Interviewer: The target is a PEP-CTERM protein-sorting domain-containing protein from Oscillatoriophycideae: MNKYCLLGIFGFLSNLLVISSAQGAIVSYTSQSDFLTDTNANPTLPLPDTGGVVNSLIVNGLEFTTPSPSFASGDFSNRLSGNVISVSGLEDLNIALTSSSPIYSFGFDFHEPEFDPNRFGTFVDSVFTVELLLNTTLVGSFSFNSPNDTAAFNGVWSDSAFNKVEIQETTGGIENEFFGQFYIGTDQMTIQTVLEPLTILGAGTAIAFGTGFKRKLAKAKKK

The starting design is a 64-residue minibinder: MKLADMSPEELEEIFSIAQIAFDRKEANPDYDDDTIMGGYTLADFEEDPELFRELRRLVKERRQ

Predicted complex (target, then binder):
Amino acid sequence: MNKYCLLGIFGFLSNLLVISSAQGAIVSYTSQSDFLTDTNANPTLPLPDTGGVVNSLIVNGLEFTTPSPSFASGDFSNRLSGNVISVSGLEDLNIALTSSSPIYSFGFDFHEPEFDPNRFGTFVDSVFTVELLLNTTLVGSFSFNSPNDTAAFNGVWSDSAFNKVEIQETTGGIENEFFGQFYIGTDQMTIQTVLEPLTILGAGTAIAFGTGFKRKLAKAKKK
Amino acid sequence: MKLADMSPEELEEIFSIAQIAFDRKEANPDYDDDTIMGGYTLADFEEDPELFRELRRLVKERRQ
């Protein structure tokens, strides 16, 4: 018990340090492989083809909505592989879990077209804001600006549970955005933090641990 | 019916349907949607890019 508790305490202190140093900590990803490695998230089952434009879609334990009938799901394979969601206008894509069990990570493939002035007007390099909510409570947020006219990946891990993901274009012109393969992770703790051997918090025994936590954060910040 | 006489909600709906129809046709050239909203079709916007630019402009103006 004590040796495994000590090792578990270092692991818990590393997790507690992540929680303490970044209460409501959010880690965003543009690398799908890094995201999957860190979060153990899984791809959702394939999306259906809605045939036309809809204002909501419930599939694979997710509810997708926009404020108006401004999205479709289906084959947009010139943009992203598989069936994906196409969203038009300035509309947000809101994604809610239908289950009572919250998640700790969420990811998606993404494509923003750039080059078509007749459809999209003057090119504007768009910035998107993603808000993570537990019901109505904001848990965290991040922004992304993916390269245009190419498939990209965006993902997020949160140390706090959430059950809604709200994606909004916060800077941009005309939008047709494509979202899809989605990824969901239920593992609360996947990021190895600073695991230099930090002793348990008794005041006189706390020794700074220095290594694993900074390595992950430094990698994210270099992007 | 003139686009300028439509409500913001009608303009948004027409715009969304049209853009998604363009996306479907880009992925599948055999896609054909004769009915958009308000009596416009995808062909109307394809044949008259200025009409579609007007729709886009009105949507952006009225989102405020």

How does it sit?

Designer: All structures and binding changes here are computed predictions, unconfirmed by measurement. Helix 1 supplies most of the interface. Its Phe15 rests on target Ile174, and Ile20 on target Val53 and Phe71. Arg24 forms a salt bridge with target Asp49, while Gln19, Phe22, Asp23 and Glu26 gather around target Arg119. Helix 3 adds contacts around target Phe120, Ile174 and Leu90.

Interviewer: Call the best design so far the parent. What does Ala27→Val + Lys60→Leu do to the binder?

Designer: It is expected to be a stronger binder and becomes the parent. On helix 1, Ala27 touches only target Phe76, whereas valine also reaches Asp75 and Asn78. On helix 3, leucine keeps lysine's contact with target Ile174, offering that nonpolar side chain an uncharged partner. Either mutation could account for the gain.

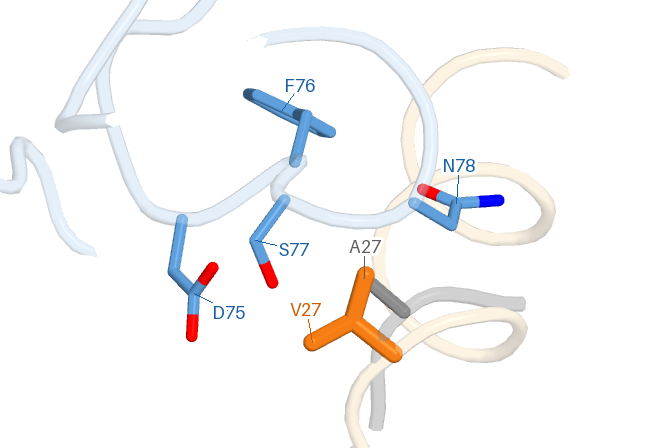
Ala27→Val beside target Asp75, Phe76 and Asn78, with the old side chain gray, the new one orange and target residues blue. Only one of the repeated predictions is pictured each time, with dashes for its possible hydrogen bonds; the text goes by what most predictions agree on, which may be fewer bonds.

Interviewer: What about Tyr31→Ser + Arg63→Asn?

Designer: A weaker binder is expected, so the parent stays. Loop residue Tyr31 grazes target Gly51 and Gly52, while serine makes no lasting contact. Arg63 hydrogen-bonds to the backbone of target Gly89, but asparagine only brushes Leu90. Both replacements may be too short.

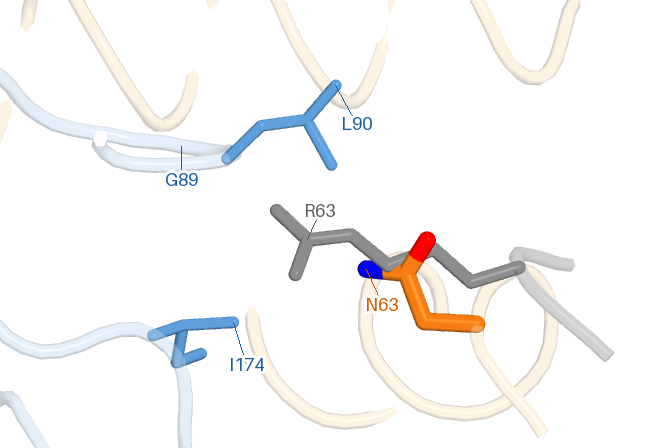
Arg63→Asn near target Gly89, Leu90 and Ile174.

Interviewer: And Phe22→Val + Arg53→Phe?

Designer: This design is expected to be a weaker binder and is dropped. Phe22 lies against target Arg119, which valine hardly reaches, and binder Gln19 loses its hydrogen bonds to that arginine. Phe53 adds only glancing contacts where Arg53 has no steady ones. An aromatic face suits arginine's flat, charged group, so losing the ring at 22 may matter.

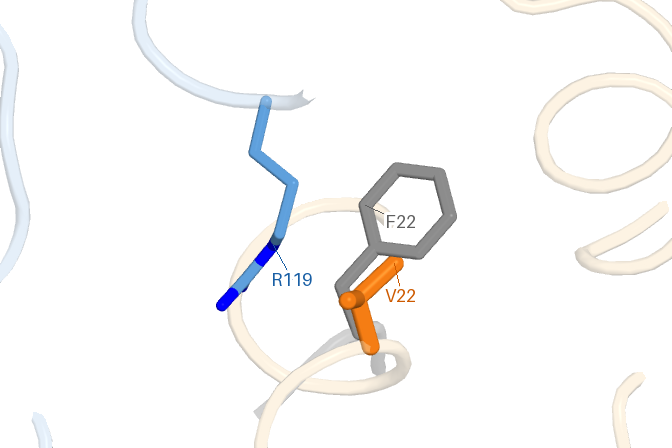
Phe22→Val beside target Arg119.

Interviewer: How does Ile20→Ser + Arg63→Lys fare?

Designer: Predicted binding is about the same, and the parent stays. Serine gives up isoleucine's packing against target Val53, Phe71 and Ser88. Lys63 trades a backbone hydrogen bond for contact with target Leu90 and Ile174, which might offset that loss.

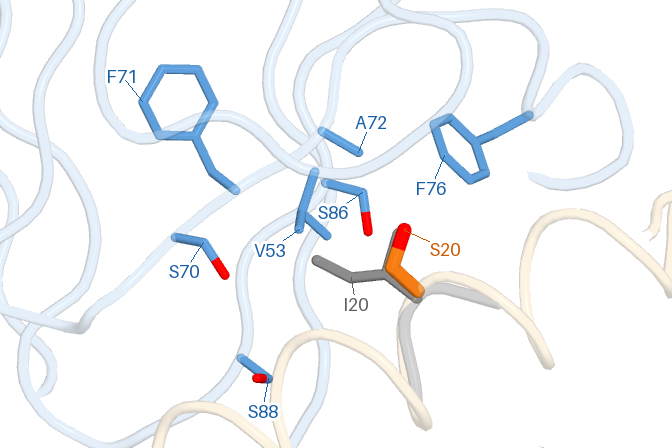
Ile20→Ser among target Val53, Phe71, Phe76 and Ser88.

Interviewer: What comes of Phe22→Glu + Glu26→Tyr?

Designer: It is expected to be a weaker binder, so neither is kept. Glu22 gains a salt bridge to target Arg119, but Tyr26 merely rests on target Asn78, giving up a hydrogen bond there and salt bridges to Arg79 and Arg119. The new charge pair apparently cannot replace the original ring and acid together.

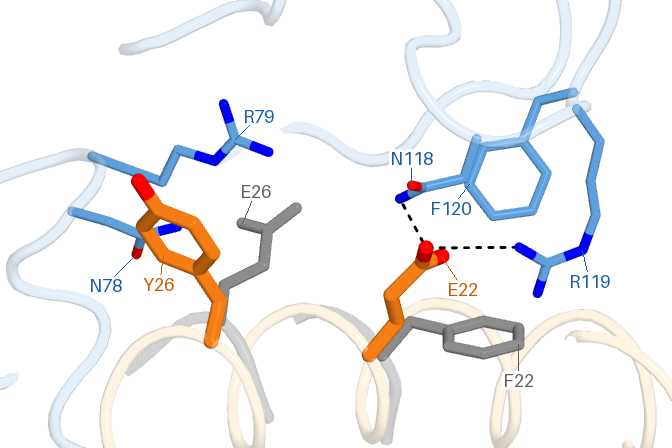
Phe22→Glu + Glu26→Tyr near target Asn78, Arg79 and Arg119.

Interviewer: On helix 3, what about Arg53→Thr + Arg56→Glu?

Designer: A comparable binder is expected, leaving the parent in place. Thr53 only skims target Phe120. Arg56 hydrogen-bonds to the target backbone at Pro117 and Asn118, while glutamate bonds at Gly121 and still touches Ile174. Backbone offers both donors and acceptors, which may explain why either charge fits.

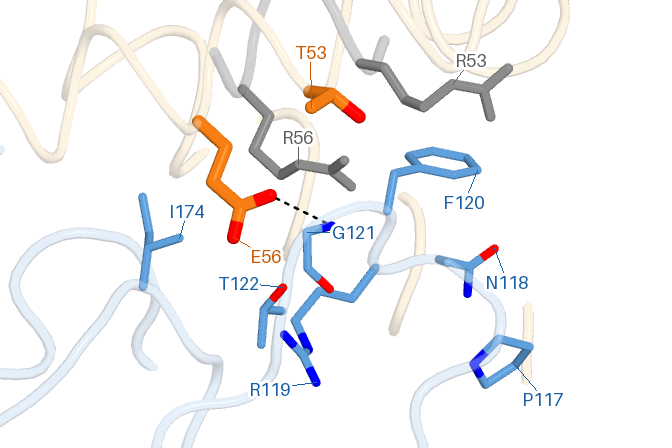
Arg53→Thr + Arg56→Glu near target Pro117, Asn118, Phe120 and Gly121.

Interviewer: And Phe15→Ile + Leu60→Tyr?

Designer: That is expected to make a weaker binder and is set aside. Position 15 still contacts target Ile174, but Tyr60 only grazes it, unlike leucine. Binder Gln19 also loses hydrogen bonds to target Arg119. A poorer fit around target Ile174 is one possible cause.

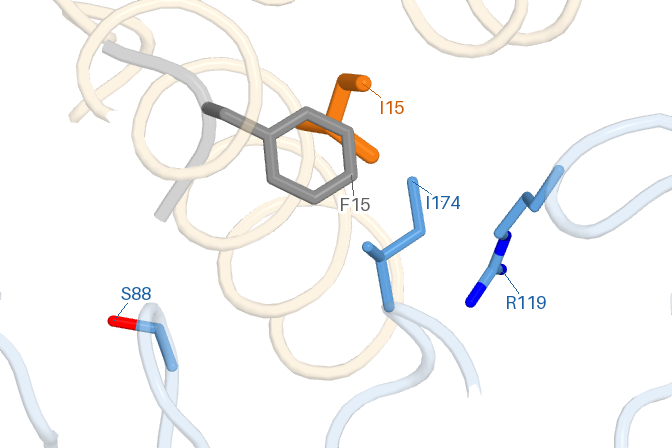
Phe15→Ile with target Ser88, Arg119 and Ile174.

Interviewer: What happens with Ser16→Val + Asp23→Ala?

Designer: The design is expected to be a stronger binder, and both mutations carry forward. Val16 exchanges serine's hydrogen bond to the target Ser70 backbone for packing against target Val53, Ser70 and Ser88. Ala23 stays against target Phe76 and Phe178, shedding aspartate's bonds to Ser86, Asn176 and Arg119. Burying a charge beside aromatic rings may cost more than those bonds repay, though neither mutation appears alone.

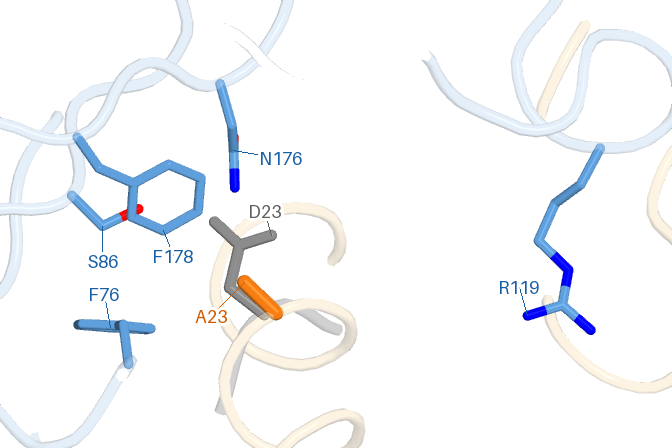
Asp23→Ala among target Phe76, Ser86, Arg119, Asn176 and Phe178.

Interviewer: How about Glu12→Lys + Leu60→Gln?

Designer: It is expected to bind much like the parent, which stays. Lys12 keeps the contact with target Leu90 and adds a salt bridge to Glu91, while Gln60 touches target Ile174 as leucine does. Position 60 therefore seems not to need a strictly nonpolar residue.

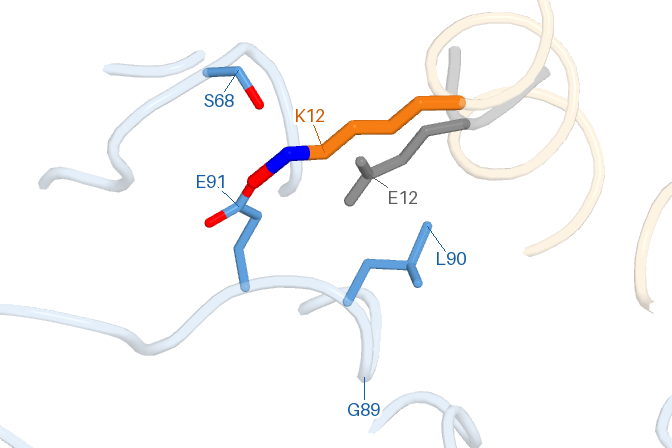
Glu12→Lys near target Leu90 and Glu91.

Interviewer: And Val16→Ala + Pro49→Asp?

Designer: Expected binding is essentially unchanged, so neither is adopted. Of valine's target partners, alanine keeps only Ser70. On helix 3, Asp49 replaces proline's contact with target Asn118 with a salt bridge to Arg119. The effects may cancel, or both may be small.

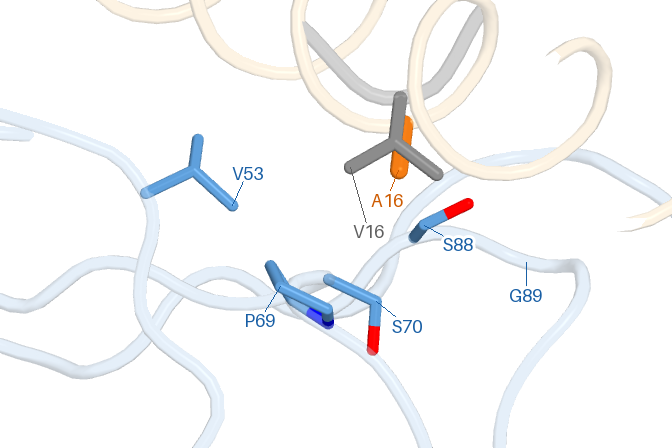
Val16→Ala near target Val53, Ser70 and Ser88.

Interviewer: What does Val16→Leu + Gln19→Asn give?

Designer: The prediction is a weaker binder, and the parent remains. Leu16 touches target Pro69 instead of Val53. Asn19 keeps a hydrogen bond to target Ser88 and adds one to Asn176, but loses contact with Glu175. These contacts do not clearly explain the decline.

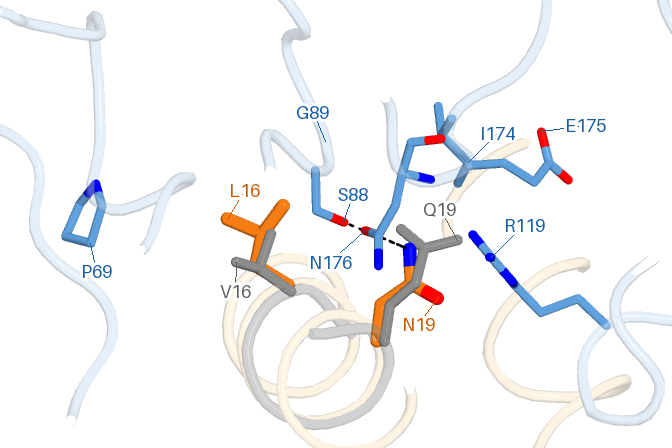
Val16→Leu + Gln19→Asn with target Pro69, Ser88, Glu175 and Asn176.

Interviewer: What about Met37→Val + Leu42→Phe?

Designer: This is expected to be a stronger binder and takes over as parent. Neither position, 37 in a loop or 42 on helix 2, holds a target contact before or after. Elsewhere, binder Arg24 gains contact with target Gly51 and a hydrogen bond to the Ser73 backbone, and binder Tyr31 bonds to the target Gly51 backbone. The benefit may come indirectly, through the binder's own packing.

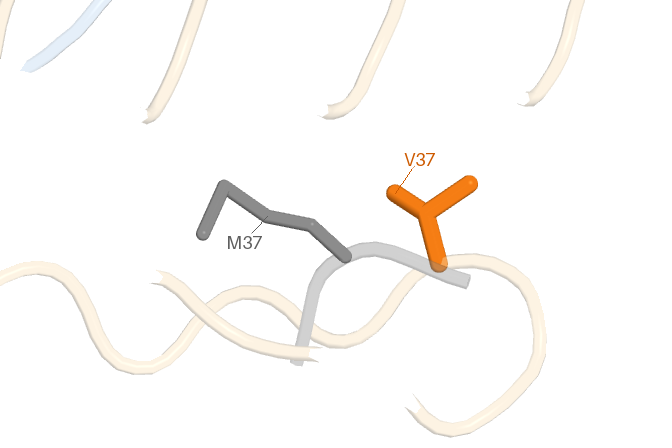
Met37→Val, with the old binder laid onto the new pose and no target residue close enough to draw.

Interviewer: How does Glu13→Ile + Val27→Tyr compare?

Designer: It is expected to be a weaker binder and is not kept. Position 13 has no steady target contact either way. Tyr27 hydrogen-bonds to target Asp75 but loses valine's contact with Asn78, and binder Glu26 loses its bond there too. The ring may be too bulky for this spot.

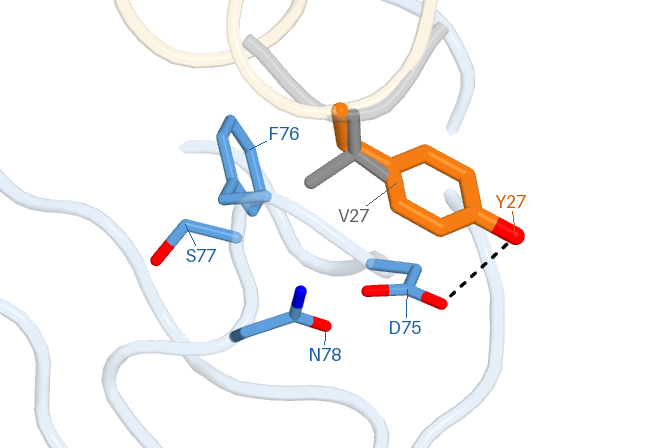
Val27→Tyr beside target Asp75, Phe76 and Asn78.

Interviewer: And Gln19→Ala + Val59→Arg?

Designer: A similar binder is expected, so the parent holds. Ala19 loses the side-chain hydrogen bond to target Asn176, keeps the one from its own backbone, and touches target Phe120. Arg59 brushes the target where valine has no steady contact. The glutamine side chain looks dispensable here.

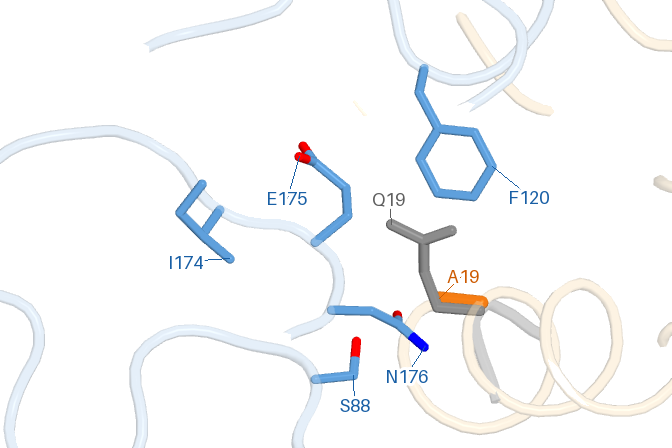
Gln19→Ala near target Phe120 and Asn176.

Interviewer: What follows from Val16→Ser + Arg24→Met?

Designer: The result is expected to be a weaker binder and is discarded. Serine loosens the packing against target Ser70 and Ser88. Methionine still touches target Phe76 but loses arginine's salt bridge to Asp49, contact with Gly51 and bond to the Ser73 backbone. Either loss could contribute.

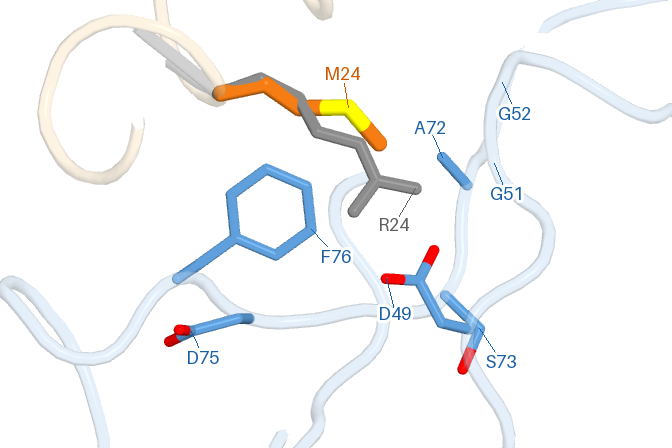
Arg24→Met among target Asp49, Gly51, Ser73 and Phe76.

Interviewer: And Glu12→Gln + Glu13→Ala?

Designer: No real change in binding is predicted, and the parent stays. Glu12 only grazes target Leu90, whereas glutamine rests against it and hydrogen-bonds to Ser68 and Glu91. Position 13 still lacks a steady partner. Such bonds near the helix's start may gain little over bonds to water.

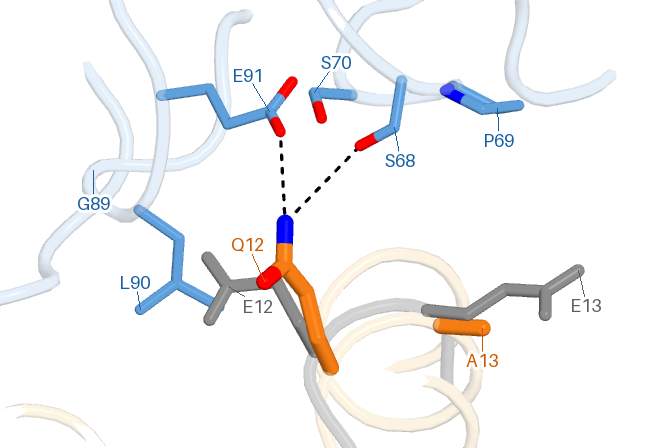
Glu12→Gln + Glu13→Ala near target Ser68, Leu90 and Glu91.

Interviewer: What about Val16→Ile + Val27→Phe?

Designer: It is expected to be a far weaker binder and is rejected. In the parent, Val16 sits against target Ser70 and Ser88, and Val27 against target Asp75, Phe76 and Asn78. The mutant cannot be placed reliably, so its contacts are unknown. Crowding is plausible, given the designs carrying Leu16 and Tyr27.

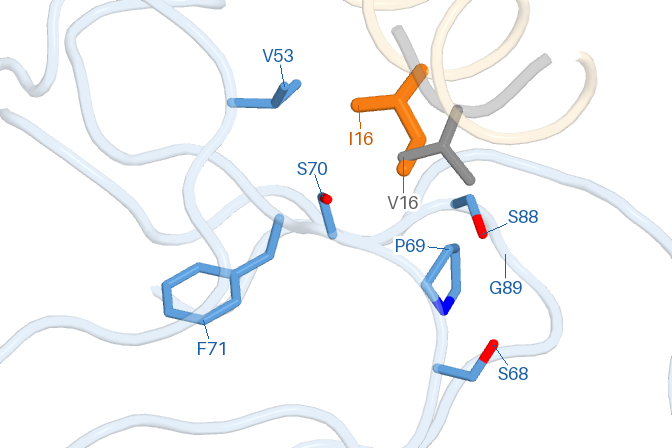
Val16→Ile with target Val53, Ser70 and Ser88.

Interviewer: Which design comes out best overall?

Designer: The one carrying Ser16→Val + Asp23→Ala + Ala27→Val + Met37→Val + Leu42→Phe + Lys60→Leu. It is expected to be a far stronger binder than the start, and its interface is modelled with confidence.

Its sequence is: MKLADMSPEELEEIFVIAQIAFARKEVNPDYDDDTIVGGYTFADFEEDPELFRELRRLVLERRQ

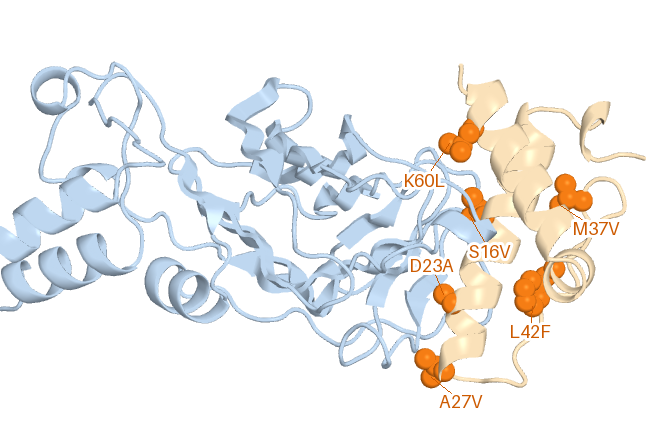
The whole final complex, with the target pale blue, the binder pale orange and side chains that differ from the start as orange spheres.

Interviewer: So what does this target want from a binder?

Designer: The predictions favor compact nonpolar side chains along helix 1: valine at 16 against target Ser70 and Ser88, alanine at 23 against target Phe76 and Phe178, and valine at 27 beside target Phe76 and Asn78. They favor keeping the charged Arg24 and Glu26, paired with target Asp49 and Arg79, and the aromatic Phe15, Phe22 and Tyr31, although Phe22 has no steady contact in the final model. Away from the interface, Val37 with Phe42 appears helpful.

Gln19 and Ile20 fill out helix 1's contact face, and Arg56 and Leu60 join Phe15 around target Ile174, but positions 19, 20, 56 and 60 each tolerate a substitution. Because the mutations come in pairs, all these preferences are inferences. The predictions argue against anything larger than valine at 16, aromatic rings at 27 or 60, and assuming that an extra salt bridge or hydrogen bond will strengthen binding.